# Nanobody substitutions against the glycosyltransferase TuaG

The target is the teichuronic acid biosynthesis glycosyltransferase TuaG from Chitinophagaceae.

Target sequence: MIQPLISIITPAYNVEKYIGKTIESVLNQSYVNWEMIIIDDHSKDGTWKIASEYASNDERIKVIRTVENGGAGVARNTGIKQASGDYIAFLDSDDLWAPTKLEVQITRMLAIGALFSFTAYHVITADDKHVKTIHVPSKVSYTDLLSGCDVGCLTAVYNAKELGKLFFLDHLRNPDSTVPPEILRKWGKEDYVLWLQIAKKNNNTDLFIGIDEPLAYYRKHGGGISSNKTKAAKYQWMVYRNVERLNLLKSSIYFINYTINGLVKHYWH

Starting nanobody, numbered sequentially along its chain: QLQLVESGGGLVQAGGSMRLSCAASRNLGNYLMGWHRQAPGKQRELVAKIGYSESNYADSVKGRFTISRDNTKNTVYLQMNSLKVEDTAVYYCAAKGAVFFGTYWGQGTQVTVSS

Computed backbone of the complex, before any changes:
Amino acid sequence: MIQPLISIITPAYNVEKYIGKTIESVLNQSYVNWEMIIIDDHSKDGTWKIASEYASNDERIKVIRTVENGGAGVARNTGIKQASGDYIAFLDSDDLWAPTKLEVQITRMLAIGALFSFTAYHVITADDKHVKTIHVPSKVSYTDLLSGCDVGCLTAVYNAKELGKLFFLDHLRNPDSTVPPEILRKWGKEDYVLWLQIAKKNNNTDLFIGIDEPLAYYRKHGGGISSNKTKAAKYQWMVYRNVERLNLLKSSIYFINYTINGLVKHYWH
Amino acid sequence: QLQLVESGGGLVQAGGSMRLSCAASRNLGNYLMGWHRQAPGKQRELVAKIGYSESNYADSVKGRFTISRDNTKNTVYLQMNSLKVEDTAVYYCAAKGAVFFGTYWGQGTQVTVSS
């Protein structure tokens, strides 16, 4: 069976507490033909030292250090530029993968020629305690994404051999000035925009698959996550109008669907 | 907590066959599973391991032993054929998951191969 190379893109900033476990979850993968590209985004703690020690012990692990903190999107784009794999996967430096994740995803993608896959995942506390499980549909379309279908970045894998290397929209890669740079640094929509771009490039939704197996662990930090609904709504509207360039009618329809689906998820879970 | 219970061990004559089972207290689908063995006075050694579908074997058992898993039954199997006296050991089921990076172990099952 063909075993394509998978490039794992891991931005890291001040994660000395977690990065060892994250790297170990990759080392424990049953699928072995991967490279892990860790981008230390100018950390001030022991993140660089820990990552470098792992890289000295396994040639599949590569560590790149930035000269200044550019944020997760810029860090991921730096890693994508270095990627050699036929497939690109994403794993934040404080999250975890189940040991069979890559094997399951690649086996399913190769069997049907899928361009994109994502999985269910668990949410855990900083102390590794289970909070909830996020389930996913068996496929996703461009319109599903516009209507609020959620794809966890830590679960996503795309076929870069077929799609080419695709980059996150960030404040350094905004040639059309579609969103102000200061918003791009903090809006948290860069992965969602990439999923929209991928889904837009191909009309066959059967090649964009969800696997409802919880193969990843998203680490939630503290209770300080803002639930500023006004900012979330503003940023979503900017995705429709400024990034996807949808007309007012379509934007309003998708925004209504997004809002309804968000309320259903919030109150029916 | 993941709990592992081995069964199927016992006495068998050289050249014979035996199947070990490892029942898990919950779904094994995302775990790396394996069998290890420890002969009297020796170190515990890996016998076989299995990911989603791909398996690996120690050289000493390759071609004679087969590891498999049935995730609908939360069970991992070790089919042991062409048994030799040197296969005599306590056989342990092992599991690795994502959150706990140590290894979960069963209590072991004795396999004795007589000449």

Every structure and every effect on binding described here is computed, not measured.

## CDR1 near target Ala98 and Pro214

Q: Step 1 is N30S. Binder Asn30 rests against target Ala98 and hydrogen-bonds to the backbone of Pro214. What is the effect on binding?

A: Favourable: predicted binding improves, and this variant becomes the reference, the design that subsequent substitutions build on. Ser30 only grazes the target, so the contacts do not explain the gain, though a smaller side chain may fit more easily.

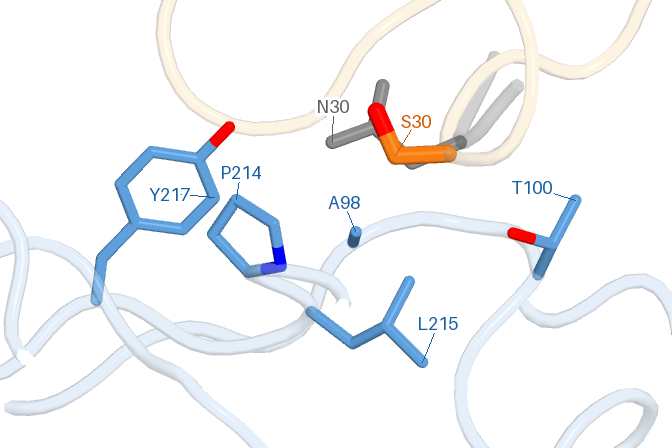
N30S near target Ala98, Thr100 and Pro214, with the old side chain gray, the new one orange and target residues blue. These views use one predicted model apiece and draw its polar contacts as dashes; some don't hold up in repeat predictions, and the text doesn't count them.

Q: Step 2, S30R, replaces that lightly touching serine. Is complex formation favoured or disfavoured?

A: Strongly disfavoured in the prediction, so Ser30 stays. The variant cannot be placed reliably on the target. Arginine's length or charge may be hard to accommodate here.

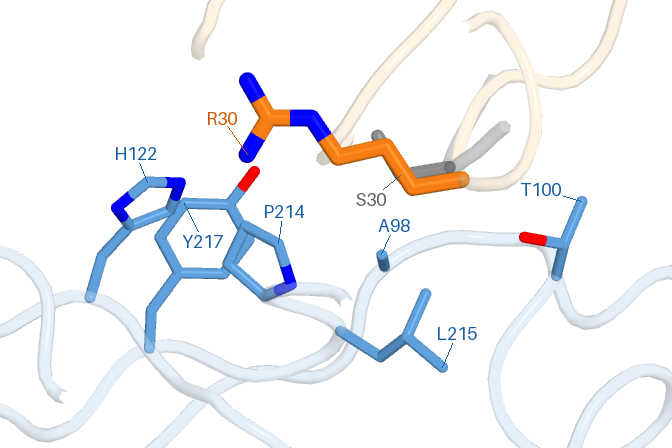
S30R beside target Ala98, His122, Pro214 and Tyr217.

## CDR2 and CDR3 at the target's helices and strands

Q: Step 3 is G51E + F101W. Binder Gly51 in CDR2 brushes target Ser30, Thr100 and Glu103, while binder Phe101 in CDR3 lies against target Lys21. Does the variant bind more or less avidly?

A: Far less avidly, by prediction, and neither substitution is kept. No dependable binding arrangement emerges. The new glutamate might repel target Glu103, or tryptophan might be too bulky, but their effects cannot be separated.

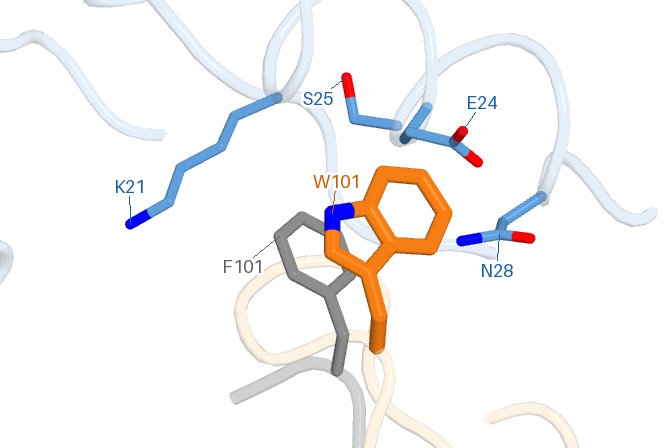
F101W, with the variant laid onto the earlier design's pose, near target Lys21, Glu24, Ser25 and Asn28.

Q: Step 4 is V99L. Binder Val99 sits against target Asp128 and Tyr217. Would ordering this variant give me a better binder?

A: No, an equivalent one is predicted, so Val99 stays. Leu99 keeps the Tyr217 contact but loses Asp128, and its extra carbon seems to add nothing.

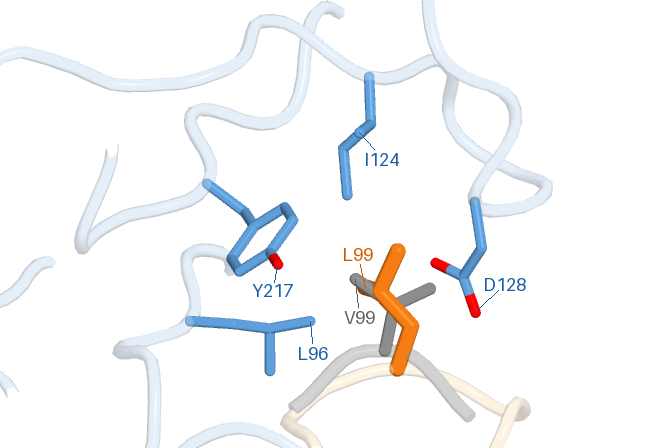
V99L among target Leu96, Ile124, Asp128 and Tyr217.

Q: Step 5 is E54N + S55T. Binder Glu54 touches target Glu103 and hydrogen-bonds to it through the backbone, bringing two negative charges close. Binder Ser55 has no lasting target contact. Relative to the reference, should binding rise or fall?

A: It is expected to rise, and both substitutions are carried forward. Asn54 keeps those contacts and adds a side-chain hydrogen bond to Glu103, while Thr55 also makes no lasting contact. Relief of charge repulsion is a plausible reason, although neither substitution is tested alone.

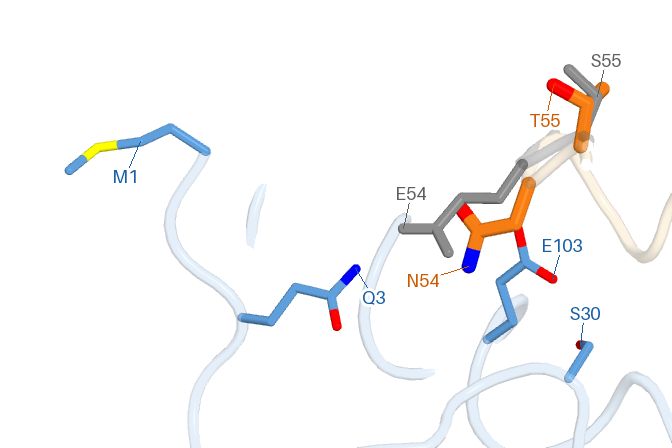
E54N + S55T with target Gln3, Ser30 and Glu103.

## CDR3 near target Pro99

Q: Step 6 is G97I, at a binder glycine that just grazes target Pro99. Good idea or bad idea for binding?

A: Bad idea; computed binding drops sharply, and Gly97 stays. Ile97 reaches target Tyr217. Elsewhere, binder Leu32 meets target Pro99 and binder Asn54 hydrogen-bonds to the backbone of target Ser30, but binder Val99 leaves target Asp128. These shifts suggest that the added bulk changes how the nanobody sits.

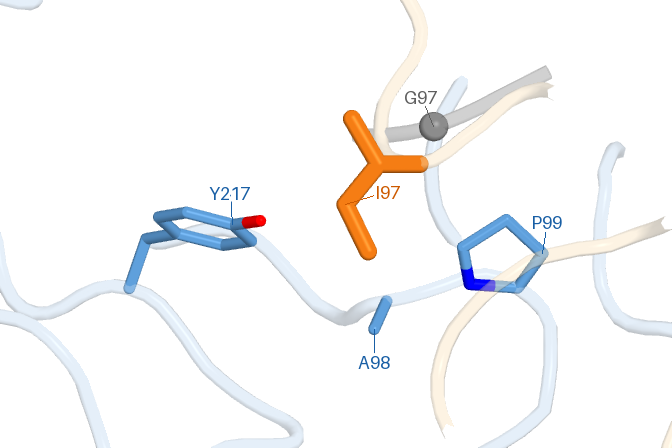
G97I beside target Ala98, Pro99 and Tyr217.

Q: Step 7, G97L, puts leucine in place of the same glycine beside target Pro99. How would you characterise its effect?

A: Unfavourable: predicted binding suffers greatly, and the reference stands. Leu97 also reaches target Tyr217, with similar shifts elsewhere. Binder Ala98 and Val99 both lose that tyrosine, and Val99 again loses target Asp128. The two results suggest that the loop needs glycine's small size or backbone flexibility.

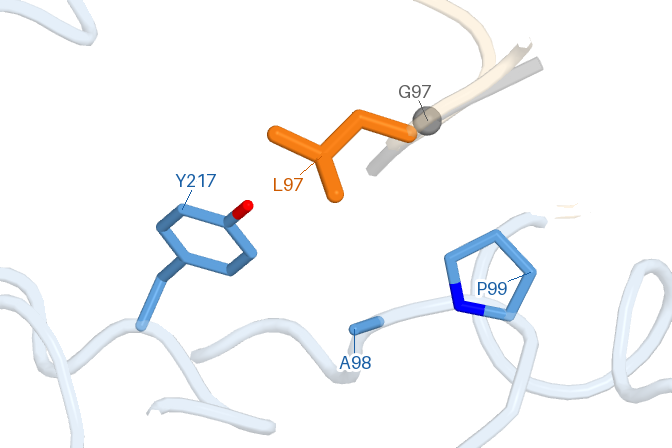
G97L beside target Ala98, Pro99 and Tyr217.

## Around target Glu103 and Leu96

Q: Step 8 is N54I. Binder Asn54 lies against target Glu103 and hydrogen-bonds to it through both backbone and side chain. Does the substitution favour or disfavour the complex?

A: It favours the complex in the prediction, and Ile54 joins the reference. Isoleucine keeps the backbone bond and nestles against target Tyr31 and Glu103. Binder Val99 shifts from target Asp128 and Tyr217 to Leu96, and binder Phe101 leaves target Lys21. Nonpolar contact at position 54 appears to be worth more than the lost side-chain bond.

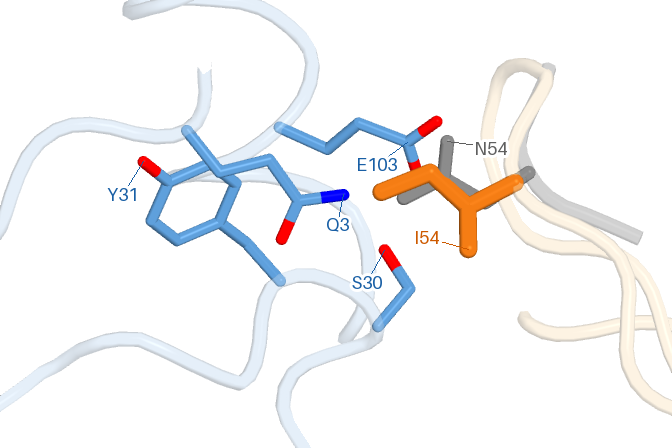
N54I near target Gln3, Ser30, Tyr31 and Glu103.

Q: Step 9 is S53F + K96D. Binder Ser53 makes backbone and side-chain hydrogen bonds to target Glu103, and binder Lys96 touches and hydrogen-bonds to target Asn28. Is binding more or less avid afterwards?

A: Less avid, as modelled, so both are set aside. Phe53 retains the backbone bond and leans on target Thr107, while Asp96 loses Asn28 and only skims target Pro99. Losing the lysine's reach may be the cost, but the bulky ring could also contribute.

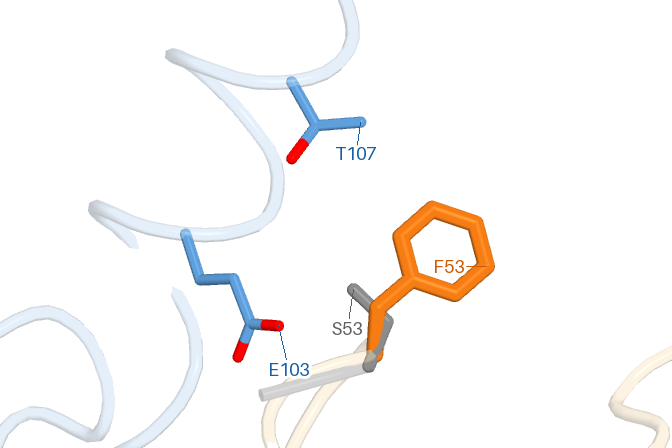
S53F beside target Glu103 and Thr107.

Q: Step 10 is S53I + F100L. Binder Ser53 has its bonds to target Glu103, and binder Phe100 rests on target Leu96, Ile124, Asp128 and Tyr217. Would ordering this pair give me a better binder?

A: Yes, a better binder is predicted, and it becomes the reference. Ile53 keeps only the backbone bond, and Leu100 keeps the phenylalanine's partners except Ile124. The serine hydroxyl seems dispensable, but the contacts do not explain the gain, and neither substitution can be credited alone.

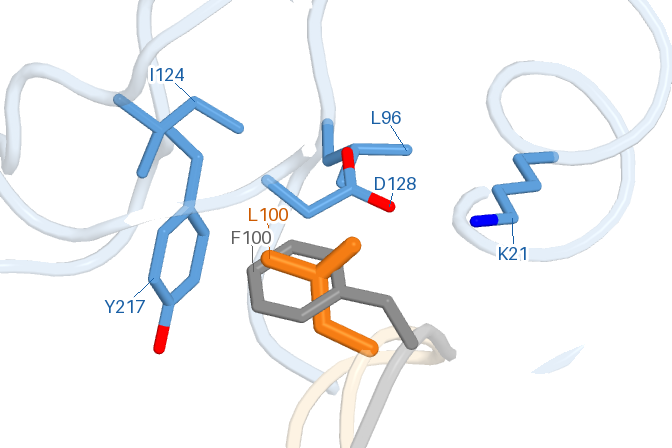
F100L among target Leu96, Ile124, Asp128 and Tyr217.

## CDR1 and CDR2 along the target helix from Thr100 to Arg108

Q: Step 11 is Y31V + Y52L. Binder Tyr31 lightly touches target Thr100. Binder Tyr52 lies across target Glu103, Val104 and Thr107, with a backbone hydrogen bond to Glu103. Would the pair raise or lower binding relative to the reference?

A: It is expected to lower it greatly, so both tyrosines stay. Val31 still grazes Thr100, and Leu52 loses Val104. Despite some new contacts elsewhere, the hydrogen bonds from binder Gly29 to target Thr100 and from binder Lys96 to target Asn28 disappear. Removing one or both rings may change how the loops are supported.

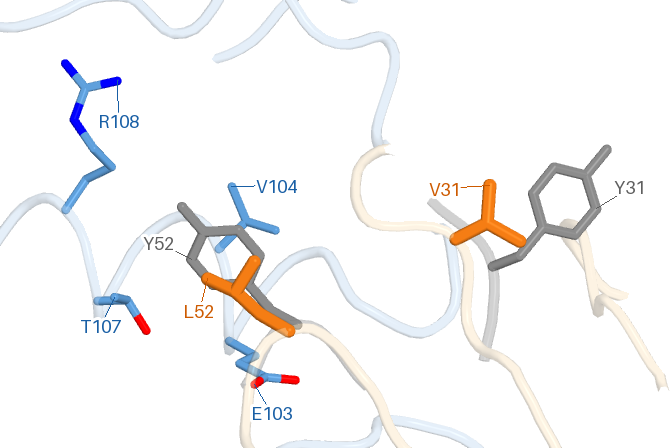
Y31V + Y52L with target Glu103, Val104, Thr107 and Arg108.

Q: Step 12 is I54L. Binder Ile54 touches target Glu103 and hydrogen-bonds to it through the backbone. Good idea or bad?

A: Neither, really. Predicted binding holds steady, and Ile54 stays. Leu54 keeps both interactions and also touches target Tyr31, suggesting that either branched nonpolar shape suits this site.

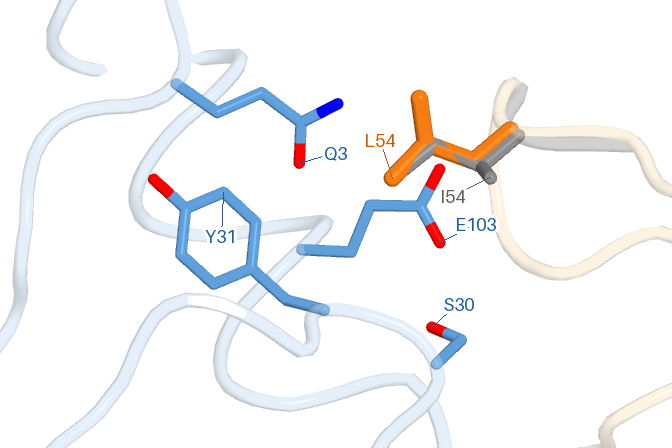
I54L near target Gln3, Ser30, Tyr31 and Glu103.

Q: Step 13 is G29I. Binder Gly29 makes a backbone hydrogen bond to target Thr100. What does the substitution do to binding?

A: The effect is favourable: computed binding improves, and Ile29 is carried forward. The backbone bond survives, and the new side chain settles against target Val104 and Glu213. It probably covers surface that glycine leaves exposed, with the valine offering a natural nonpolar partner.

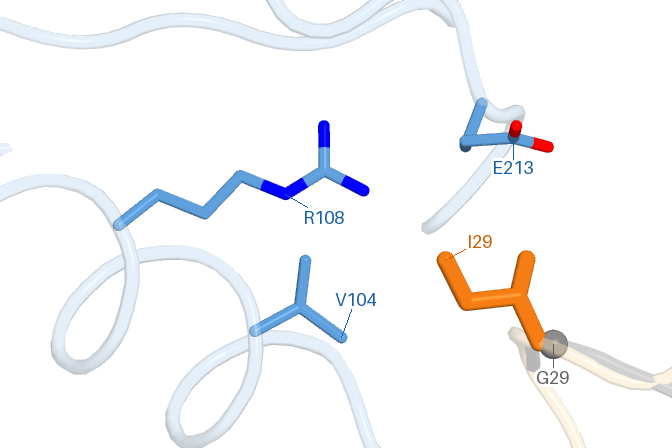
G29I beside target Val104, Arg108 and Glu213.

Q: Step 14 is I53M. Binder Ile53 holds target Glu103 only through a backbone hydrogen bond. Is complex formation favoured or disfavoured?

A: Neither; predicted formation is essentially unaffected, and Ile53 stays. Met53 makes the same bond, which presumably depends little on which of these side chains is present.

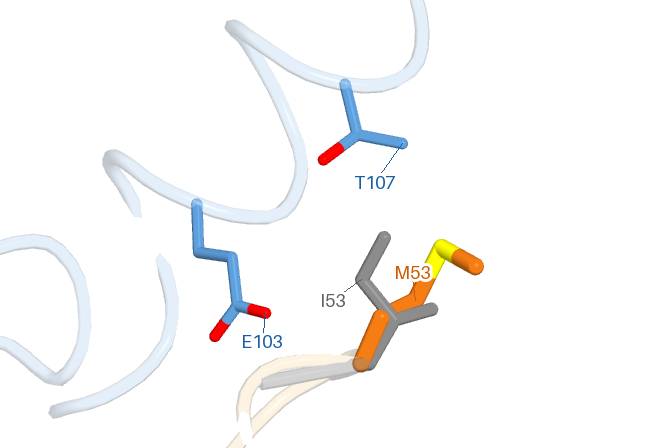
I53M beside target Glu103 and Thr107.

Q: Step 15 is Y52L alone. Binder Tyr52 covers target Glu103, Val104 and Thr107, bonds to Glu103 through its backbone, and now also hydrogen-bonds to target Arg108. Does the variant bind more or less avidly?

A: Apparently neither; modelled binding looks unchanged, and Tyr52 stays. Leu52 keeps everything but the Arg108 bond, while binder Ile53 and Ile54 gain contact with target Met1 and Tyr31, respectively. This points toward Y31V, or the combination, as the problem in step 11, although the reference has since acquired Ile29.

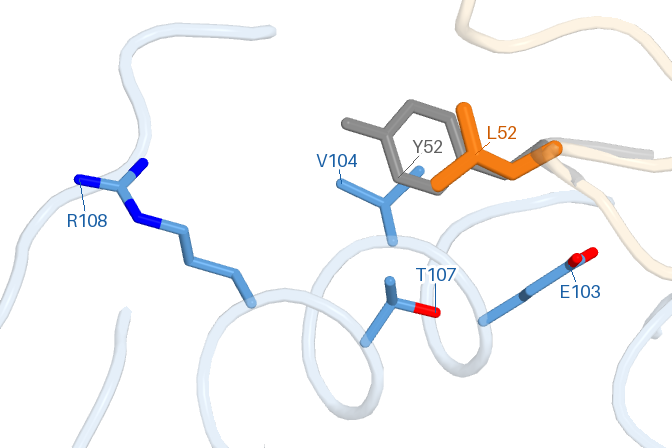
Y52L against target Glu103, Val104, Thr107 and Arg108.

## What this target wants from a binder

The best design in the series is the one from step 13, with far better predicted binding than the start and a confidently modelled interface. It differs from the start by G29I + N30S + S53I + E54I + S55T + F100L.

Final sequence: QLQLVESGGGLVQAGGSMRLSCAASRNLISYLMGWHRQAPGKQRELVAKIGYIITNYADSVKGRFTISRDNTKNTVYLQMNSLKVEDTAVYYCAAKGAVLFGTYWGQGTQVTVSS

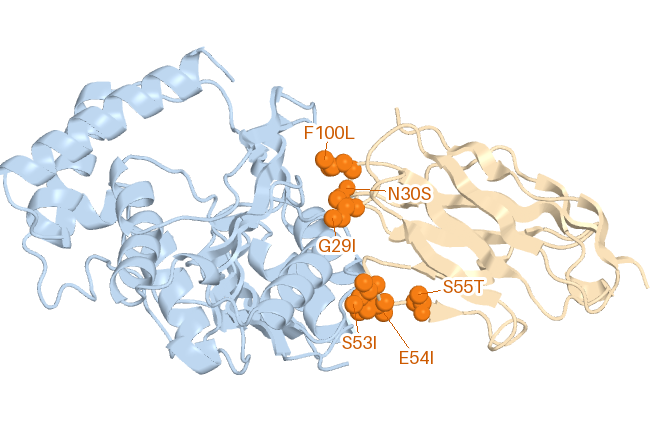
The whole final complex, with the target pale blue, the binder pale orange and the side chains that differ from the start as orange spheres.

The predictions favour a binder that holds target Glu103 through the backbone of positions 52 to 54, with uncharged, largely nonpolar side chains. Tyrosine or leucine serves at 52, isoleucine or methionine at 53, and isoleucine or leucine at 54. In CDR1, they favour a small serine at 30 and isoleucine at 29, which reaches target Val104 and Glu213 while its backbone bonds to Thr100.

CDR3 supplies a second patch through nonpolar side chains. Binder Ala98, Leu100 and Phe101 gather at target Tyr217, and binder Val99 lies against target Lys21, Glu24, Ser25 and Leu96.

The predictions argue against arginine at binder position 30 and against bulky replacements for Gly97. Less certainly, because the evidence comes from paired substitutions, they favour retaining binder Tyr31 and Lys96 and keeping acidic side chains away from target Glu103.